Client: The target is dihydroneopterin aldolase, a folate pathway enzyme, from Hydrogenophilaceae.

Its sequence is: MYEVFIDEMEVVVPVGLCPHERLAPQRLLVSVRARGALPIRPHDLSACIDYSLAVDRVSAWQSAPHVDLLETLATELVDHLFRHDPKIDWVEVTLAKPDFYPNARAVGVRIAHSRDSYAARTAL

The starting minibinder, 83 residues long, is: MRREDRRERLRQAIIDAIADTVDEARREAREALRRGRYQEARDLVETYDMAARSFPELADLARDFREEIDRLERRYRRRHRRR

In silico complex, binder last:
């Protein structure tokens, strides 16, 4: 098993439940960890986890309508990764607001799922 | 450009974008006061007080807005109680 990752990708996203968060988009720091089986042939790109799926989806948030909750964006990203890369068995997403409190480095959410736990959570 | 310099430019651009919204908010708050909707005007002011907690650079803007609305509210409340 190995992990591919994105560390603190910076995007400007219309997000947040507080009224002042609706005045302008805010900076968001996005971190992703994705795990799967180490490829038998590591130079075979088709066998490797594709972190560009996360990059592309997160980038698209910058032009999307306002979303109230970080949890909504985080859950959507987890779902996107599991649906589009079957090699991924486990995902962690961190969404952080670095500007929300001047005396905190950031506040935000972190969620993690195995493929099985995510499938069970979304079933009735 | 270094990542830290870009971060600061993005942060400043967001502060500037928020500041650019205040003239419309002032107009809306004054209209709310004219109609006797005092809580609506106070909610607009509070939005900028909250923004100033995230971005201290907005403190003067938020204070100036609050002072204008507090003064106008006192005037409209006296007018509505006058006989």
């Amino acid at each position: 098993m190995y992990e591919v990752f994105i560390d603190e990708m910076e995007v400007v996203v219309p997000v947040g439940l507080c009224p002042h968060e609706r005045l302008a988009p805010q900076r968001l720091l996005v971190s992703v960890r994705a795990r799967g089986a180490l490829p038998i042939r590591p130079h075979d790109l088709s066998a490797c986890i594709d972190y560009s799926l996360a990059v592309d989806r997160v980038s698209a948030w910058q032009s999307a309508p306002h979303v109230d909750l970080l949890e909504t964006l985080a859950t959507e990203l987890v779902d996107h990764l599991f649906r589009h890369d079957p090699k991924i068995d486990w995902v962690e997403v961190t969404l952080a607001k670095p500007d929300f409190y001047p005396n905190a480095r950031a506040v935000g959410v972190r969620i993690a799922h195995s493929r099985d736990s995510y499938a069970a959570r979304t079933a009735l | 450009m270094r990542r830290e310099d870009r971060r600061e430019r993005l942060r400043q651009a967001i502060i500037d974008a928020i500041a650019d919204t205040v003239d419309e908010a002032r107009r809306e708050a004054r209209e709310a006061l004219r109609r006797g909707r005092y809580q609506e005007a106070r909610d607009l002011v509070e939005t900028y007080d909250m923004a100033a907690r995230s971005f201290p650079e907005l403190a003067d803007l938020a204070r100036d807005f609050r002072e204008e609305i507090d003064r106008l509210e006192r005037r409209y409340r006296r007018r509505h109680r006058r006989r």

What is the site like?

Consultant: The target offers a helical patch at Pro19, His20 and Leu23, strand residues including Glu10, Val12, Gln26 and Arg27, and loops bearing Ala24, Asp99, Phe100 and Pro102. The binder meets it with two helices and a loop. All structures and outcomes here are computed, not measured. Each trial alters the template, meaning the best binder so far.

Client: What does R53P/P56G do?

Consultant: It ranks far worse, with no reliable placement on the target. Binder Arg53, in helix 2, only grazes target Pro102, while the loop's Pro56 rests against it. Proline may distort the helix and glycine loosen the loop, but their effects can't be separated.

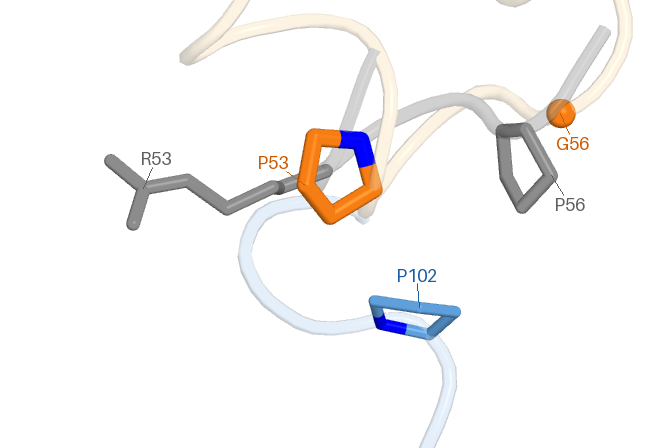
R53P/P56G is overlaid on the template's pose near target Pro102, with old side chains gray, new ones orange and target residues blue. Throughout, dashed lines are the polar contacts of just the one model drawn; the description keeps to bonds found in a majority of the models.

Client: And S54Q, in helix 2?

Consultant: Predicted affinity falls. Binder Ser54 hydrogen-bonds to target His20 and the Phe100 backbone. Glutamine keeps the His20 bond but moves the backbone bond to Asp99, and binder Met50 leaves target Cys18. The longer side chain seems to fit less well.

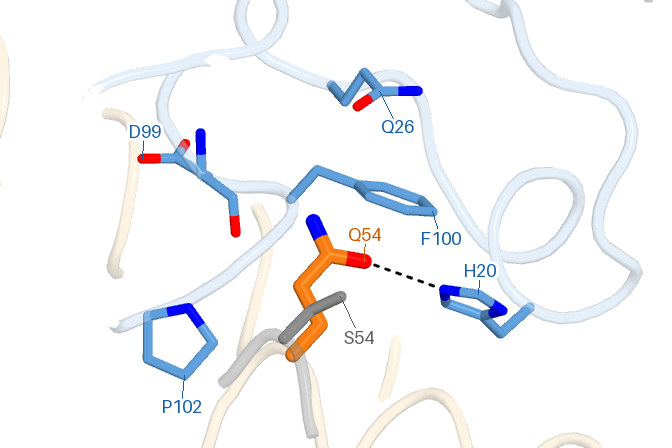
S54Q is shown with target His20, Asp99 and Phe100.

Client: How does T47Y fare?

Consultant: It scores far below the template. Thr47, in binder helix 2, nestles against target Pro19, His20 and Leu23. With tyrosine no convincing complex emerges, probably because the ring is too large.

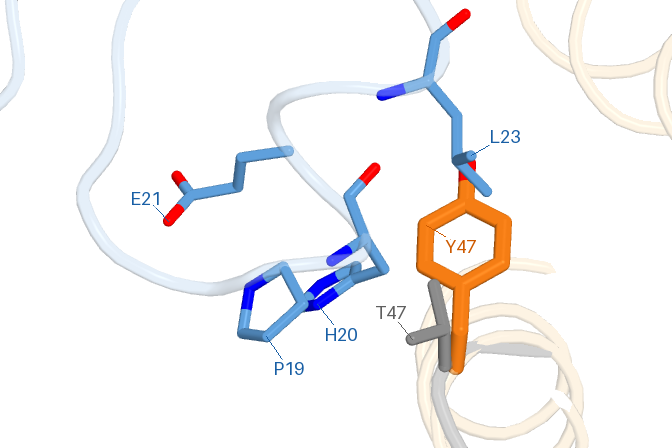
T47Y is overlaid on the template's pose beside target Pro19, His20 and Leu23.

Client: What about R53Q?

Consultant: It ranks about the same, so the template stays. Both side chains merely brush target Pro102, suggesting that the charge here matters little.

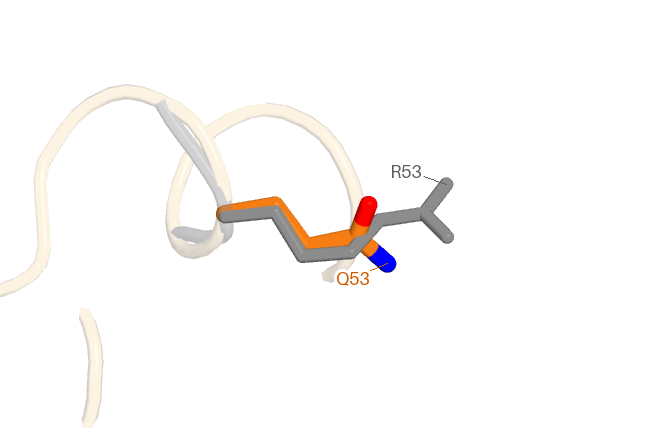
R53Q is shown with no target residue close enough to draw.

Client: What comes of A17L/F55L?

Consultant: The pair ranks far worse and has no dependable pose. In the template, Ala17 of helix 1 skims target Ala24, and the loop's Phe55 lies against target Asp99. Either the added bulk or the lost ring could be responsible.

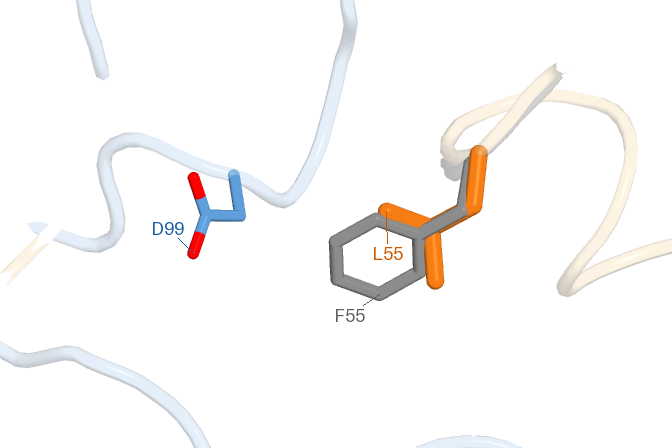
F55L is overlaid on the template's pose near target Asp99.

Client: And A17Q/M50G?

Consultant: This ranks better and becomes the template. Binder Gln17 now packs against target Ala24, as does binder Ile18. In helix 2, Gly50 gives up methionine's contacts with target Cys18, Pro19 and His20, apart from a faint touch on His20. Closer packing around Ala24 may explain the gain, though neither swap is tested alone.

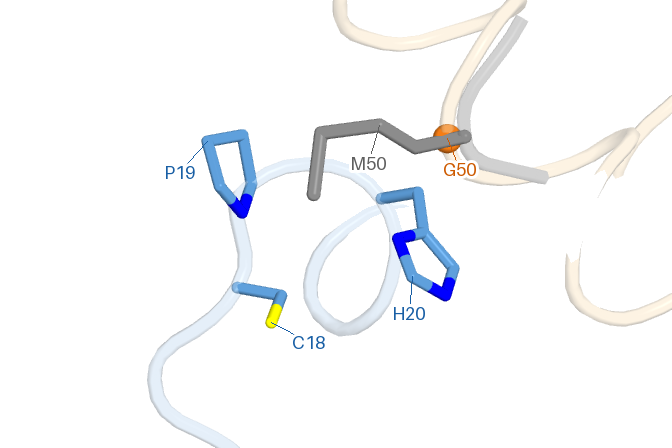
M50G is shown with target Cys18, Pro19 and His20.

Client: What does S54Q do on this template?

Consultant: Again it ranks worse. Glutamine makes the same backbone switch from target Phe100 to Asp99, and this time binder Arg11 loses its salt bridge to Asp99. The repeat points to a poor fit at position 54 itself.

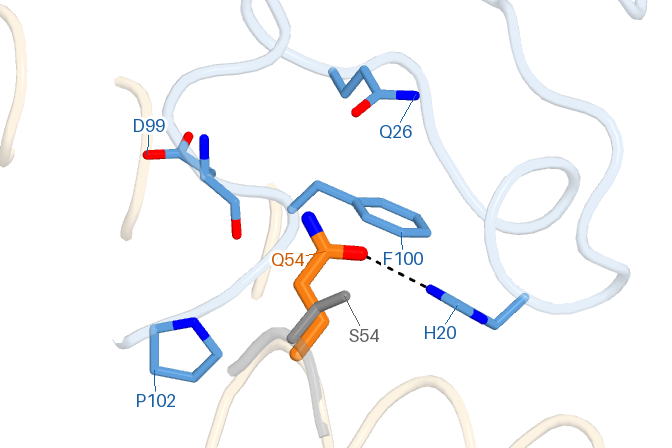
S54Q appears among target His20, Asp99 and Phe100.

Client: How about R11G/T21S, in helix 1?

Consultant: Predicted affinity falls sharply. Glycine loses arginine's packing and salt bridge with target Asp99, while binder position 21 hardly reaches target Leu23 either way. Packing on target Glu10, His20 and Pro102 by binder Leu10, Ala51 and Pro56, respectively, also goes. I suspect the glycine, which can destabilize a helix, but the swaps come together.

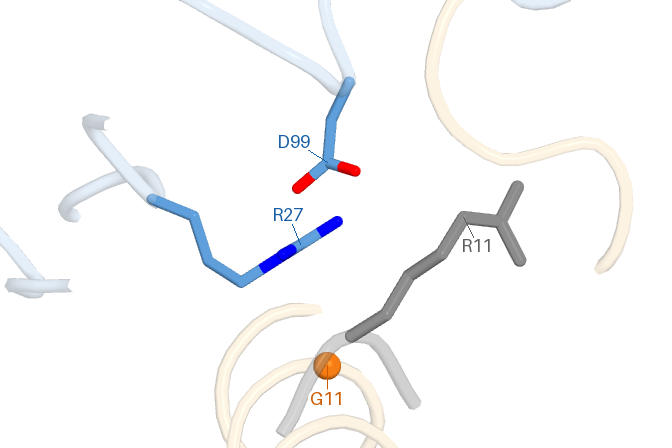
R11G is shown with target Arg27 and Asp99.

Client: And R7Y/L10F, in the same helix?

Consultant: It scores far below the template, without a trustworthy pose. Binder Arg7 sits near the like-charged target Arg27, and binder Leu10 fits against target Glu10, Val12 and Arg27. Two aromatic rings may crowd these strands, outweighing any relief from repulsion.

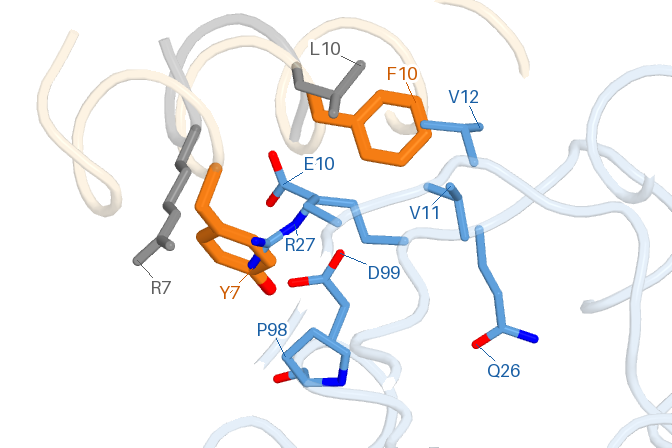
R7Y/L10F is overlaid on the template's pose by target Glu10, Val12 and Arg27.

Client: What happens with S54G?

Consultant: It is predicted to bind more weakly. The hydrogen bonds to target His20 and Phe100 vanish, binder Arg11 leaves target Asp99, and binder Ala51 leaves His20. Smallness alone is apparently insufficient without serine's hydroxyl.

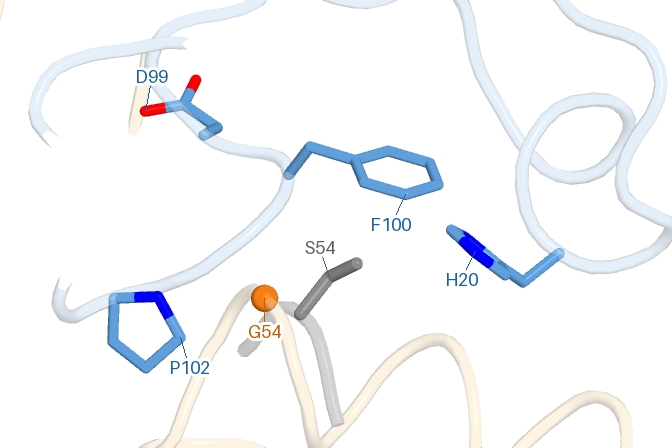
S54G is shown with target His20, Asp99, Phe100 and Pro102.

Client: What about I18M?

Consultant: It ranks far worse. Ile18, in binder helix 1, lies against target Leu23 and Ala24, and with methionine the binder's placement becomes uncertain. Both are hydrophobic, so isoleucine's compact, branched shape probably matters.

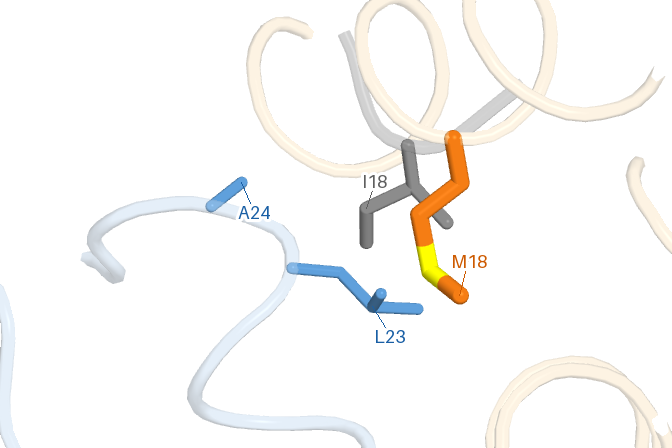
I18M is overlaid on the template's pose beside target Leu23 and Ala24.

Client: And R11D?

Consultant: Predicted affinity falls steeply. Aspartate gains a salt bridge to target Arg27 but puts negative charge beside target Asp99, arginine's former partner. Binder Leu10 loses target Glu10, and binder Ala51 and Ser54 lose their packing and hydrogen bond with target His20. Repulsion plausibly shifts both helices.

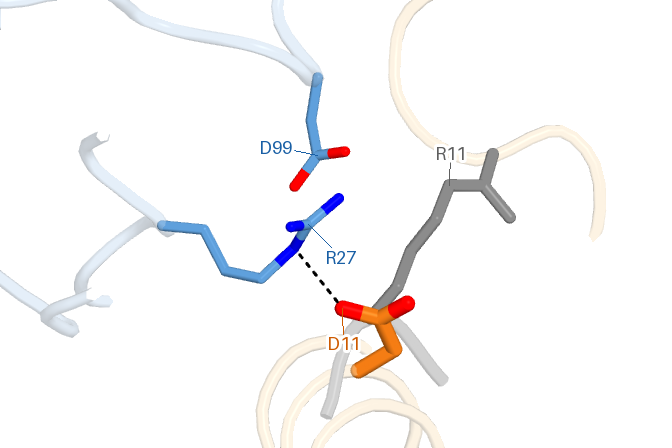
R11D appears with target Arg27 and Asp99.

Client: How does F55W do, in the loop?

Consultant: It scores far below the template. Binder Phe55 rests on target Asp99, whereas the tryptophan variant finds no credible pose. The double ring may be too bulky there.

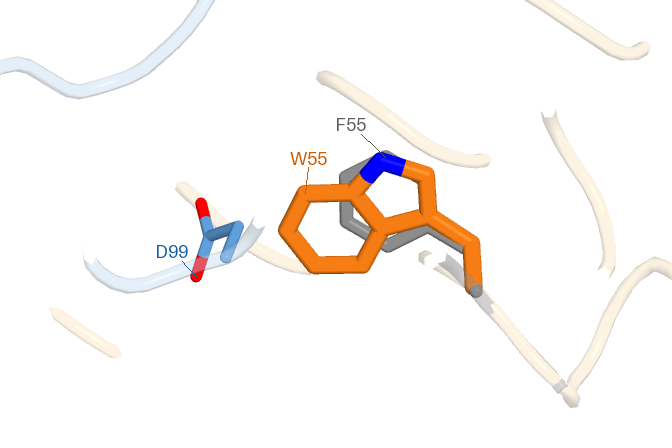
F55W is overlaid on the template's pose near target Asp99.

Client: What about I14L, in helix 1?

Consultant: It ranks worse. Leucine keeps isoleucine's contact with target Gln26 and adds Val12 and Pro25, but binder Arg11 loses its salt bridge and binder Ile18 leaves target Ala24. The extra local contacts may come at the expense of the neighbors' fit.

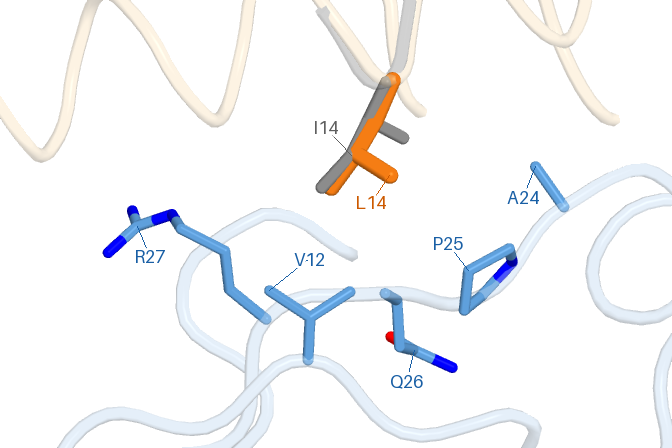
I14L is shown with target Val12, Pro25 and Gln26.

Client: And R7K?

Consultant: Predicted affinity is essentially unchanged, and the template stays. Lysine keeps a positive charge near target Arg27 and packs against it. Binder Arg11 loses its salt bridge here too, so that bridge alone seems unlikely to explain the other declines.

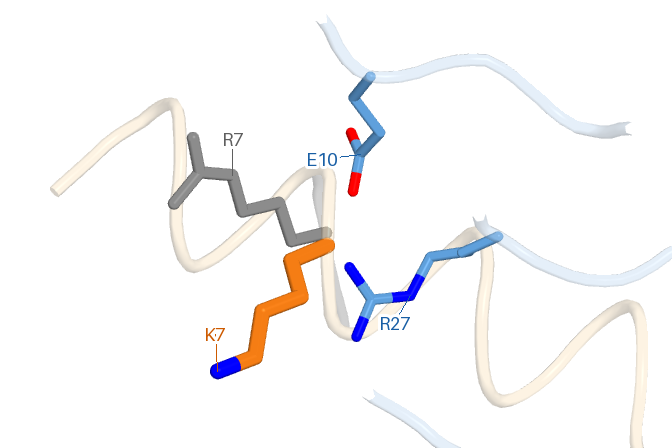
R7K is shown with target Glu10 and Arg27.

Client: What does R11N/A51L give?

Consultant: It ranks far worse, with no reliable complex. Asparagine lacks arginine's reach and charge toward target Asp99, and leucine adds bulk where Ala51 of binder helix 2 meets target His20. Either or both could be at fault.

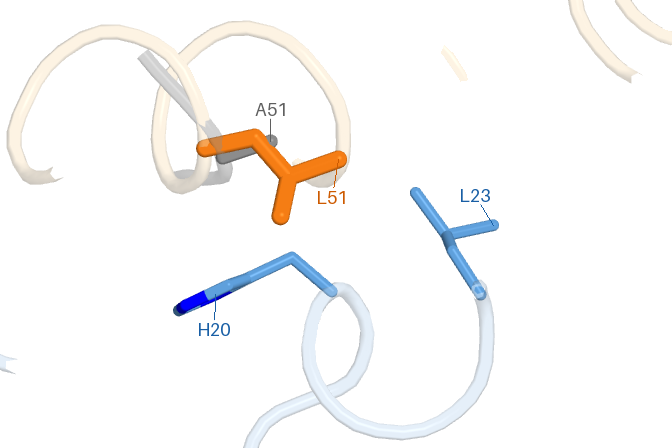
A51L is overlaid on the template's pose by target His20 and Leu23.

Client: How about S54E?

Consultant: It is predicted to bind much more weakly. Glutamate still hydrogen-bonds to target His20, but loses Phe100 and lies against Asp99. Binder Arg11 and Ala51 lose their contacts with Asp99 and His20, respectively. Setting one acid beside another probably compounds the problem of length.

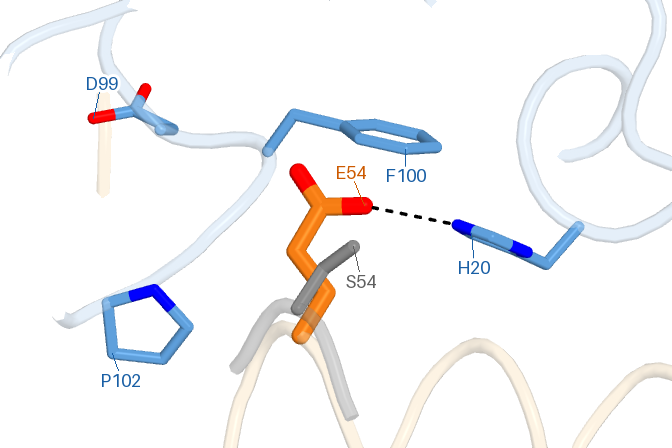
S54E is shown with target His20, Asp99 and Phe100.

Client: And Q17H?

Consultant: It scores below the template. Histidine keeps glutamine's packing on target Ala24 and adds a hydrogen bond to the target's Leu23 backbone, while binder Arg11 loses its salt bridge. These contacts don't clearly explain the drop.

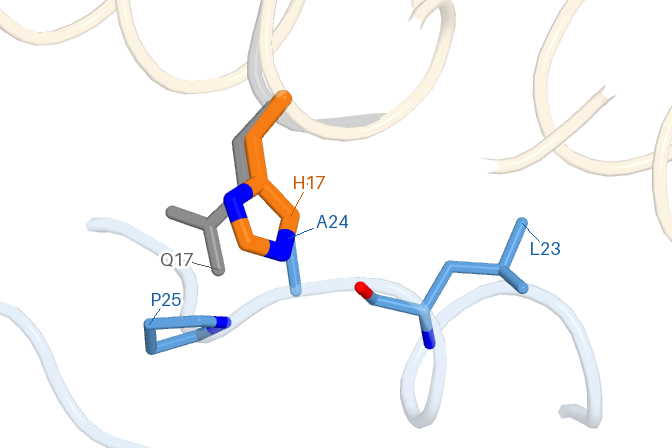
Q17H is shown with target Leu23, Ala24 and Pro25.

Client: What about F55Y?

Consultant: Predicted affinity rises, and this becomes the template. Tyrosine lies against target Asp99 just as phenylalanine does. Its hydroxyl may suit that polar neighborhood, but no new contact accounts for the gain.

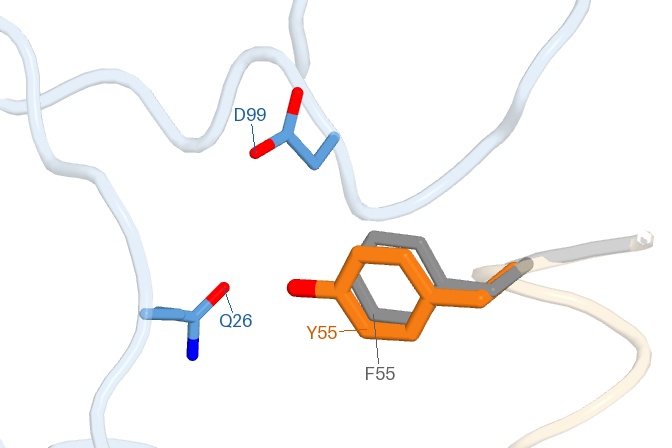
F55Y is shown with target Gln26 and Asp99.

Client: Which design is best overall?

Consultant: The one carrying A17Q/M50G/F55Y, which ranks far better than the start and has a confidently predicted interface.

Its sequence is: MRREDRRERLRQAIIDQIADTVDEARREAREALRRGRYQEARDLVETYDGAARSYPELADLARDFREEIDRLERRYRRRHRRR

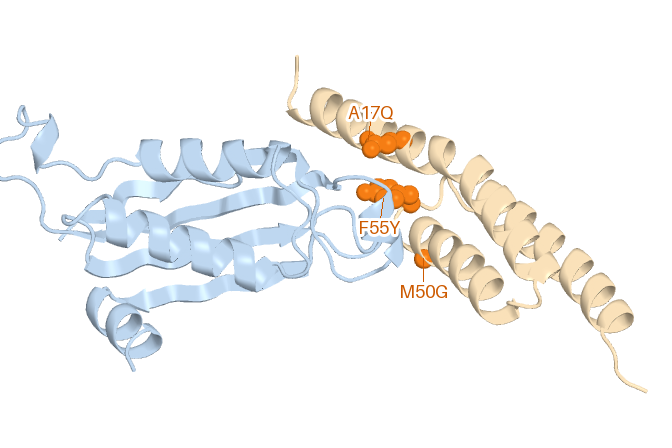
The whole final complex shows the target in pale blue and the binder in pale orange, with side chains that differ from the start as orange spheres.

Client: So what does this target want from a binder?

Consultant: On binder helix 1, the predictions favor branched hydrophobic side chains: Leu10 against target Glu10, Val12 and Arg27, Ile14 against target Gln26, and Ile18 against target Leu23 and Ala24. They also favor a long, positive Arg11 beside target Asp99, although the final design keeps only its packing. Binder Arg6 forms a salt bridge with target Glu10, but is never varied. Binder Gln17 and Gly50 are supported only as a pair.

On helix 2, they favor small residues around target His20: binder Thr47, Ala51 and especially Ser54, which hydrogen-bonds to both His20 and the target's Phe100 backbone. In the binder's loop, position 55 does best with a single aromatic ring, preferably tyrosine, with Pro56 alongside on target Pro102.

Binder positions 7 and 53 tolerate lysine and glutamine, respectively. The predictions disfavor acids near target Asp99, oversized rings at binder positions 47 and 55, and even modest reshaping of the two interface isoleucines.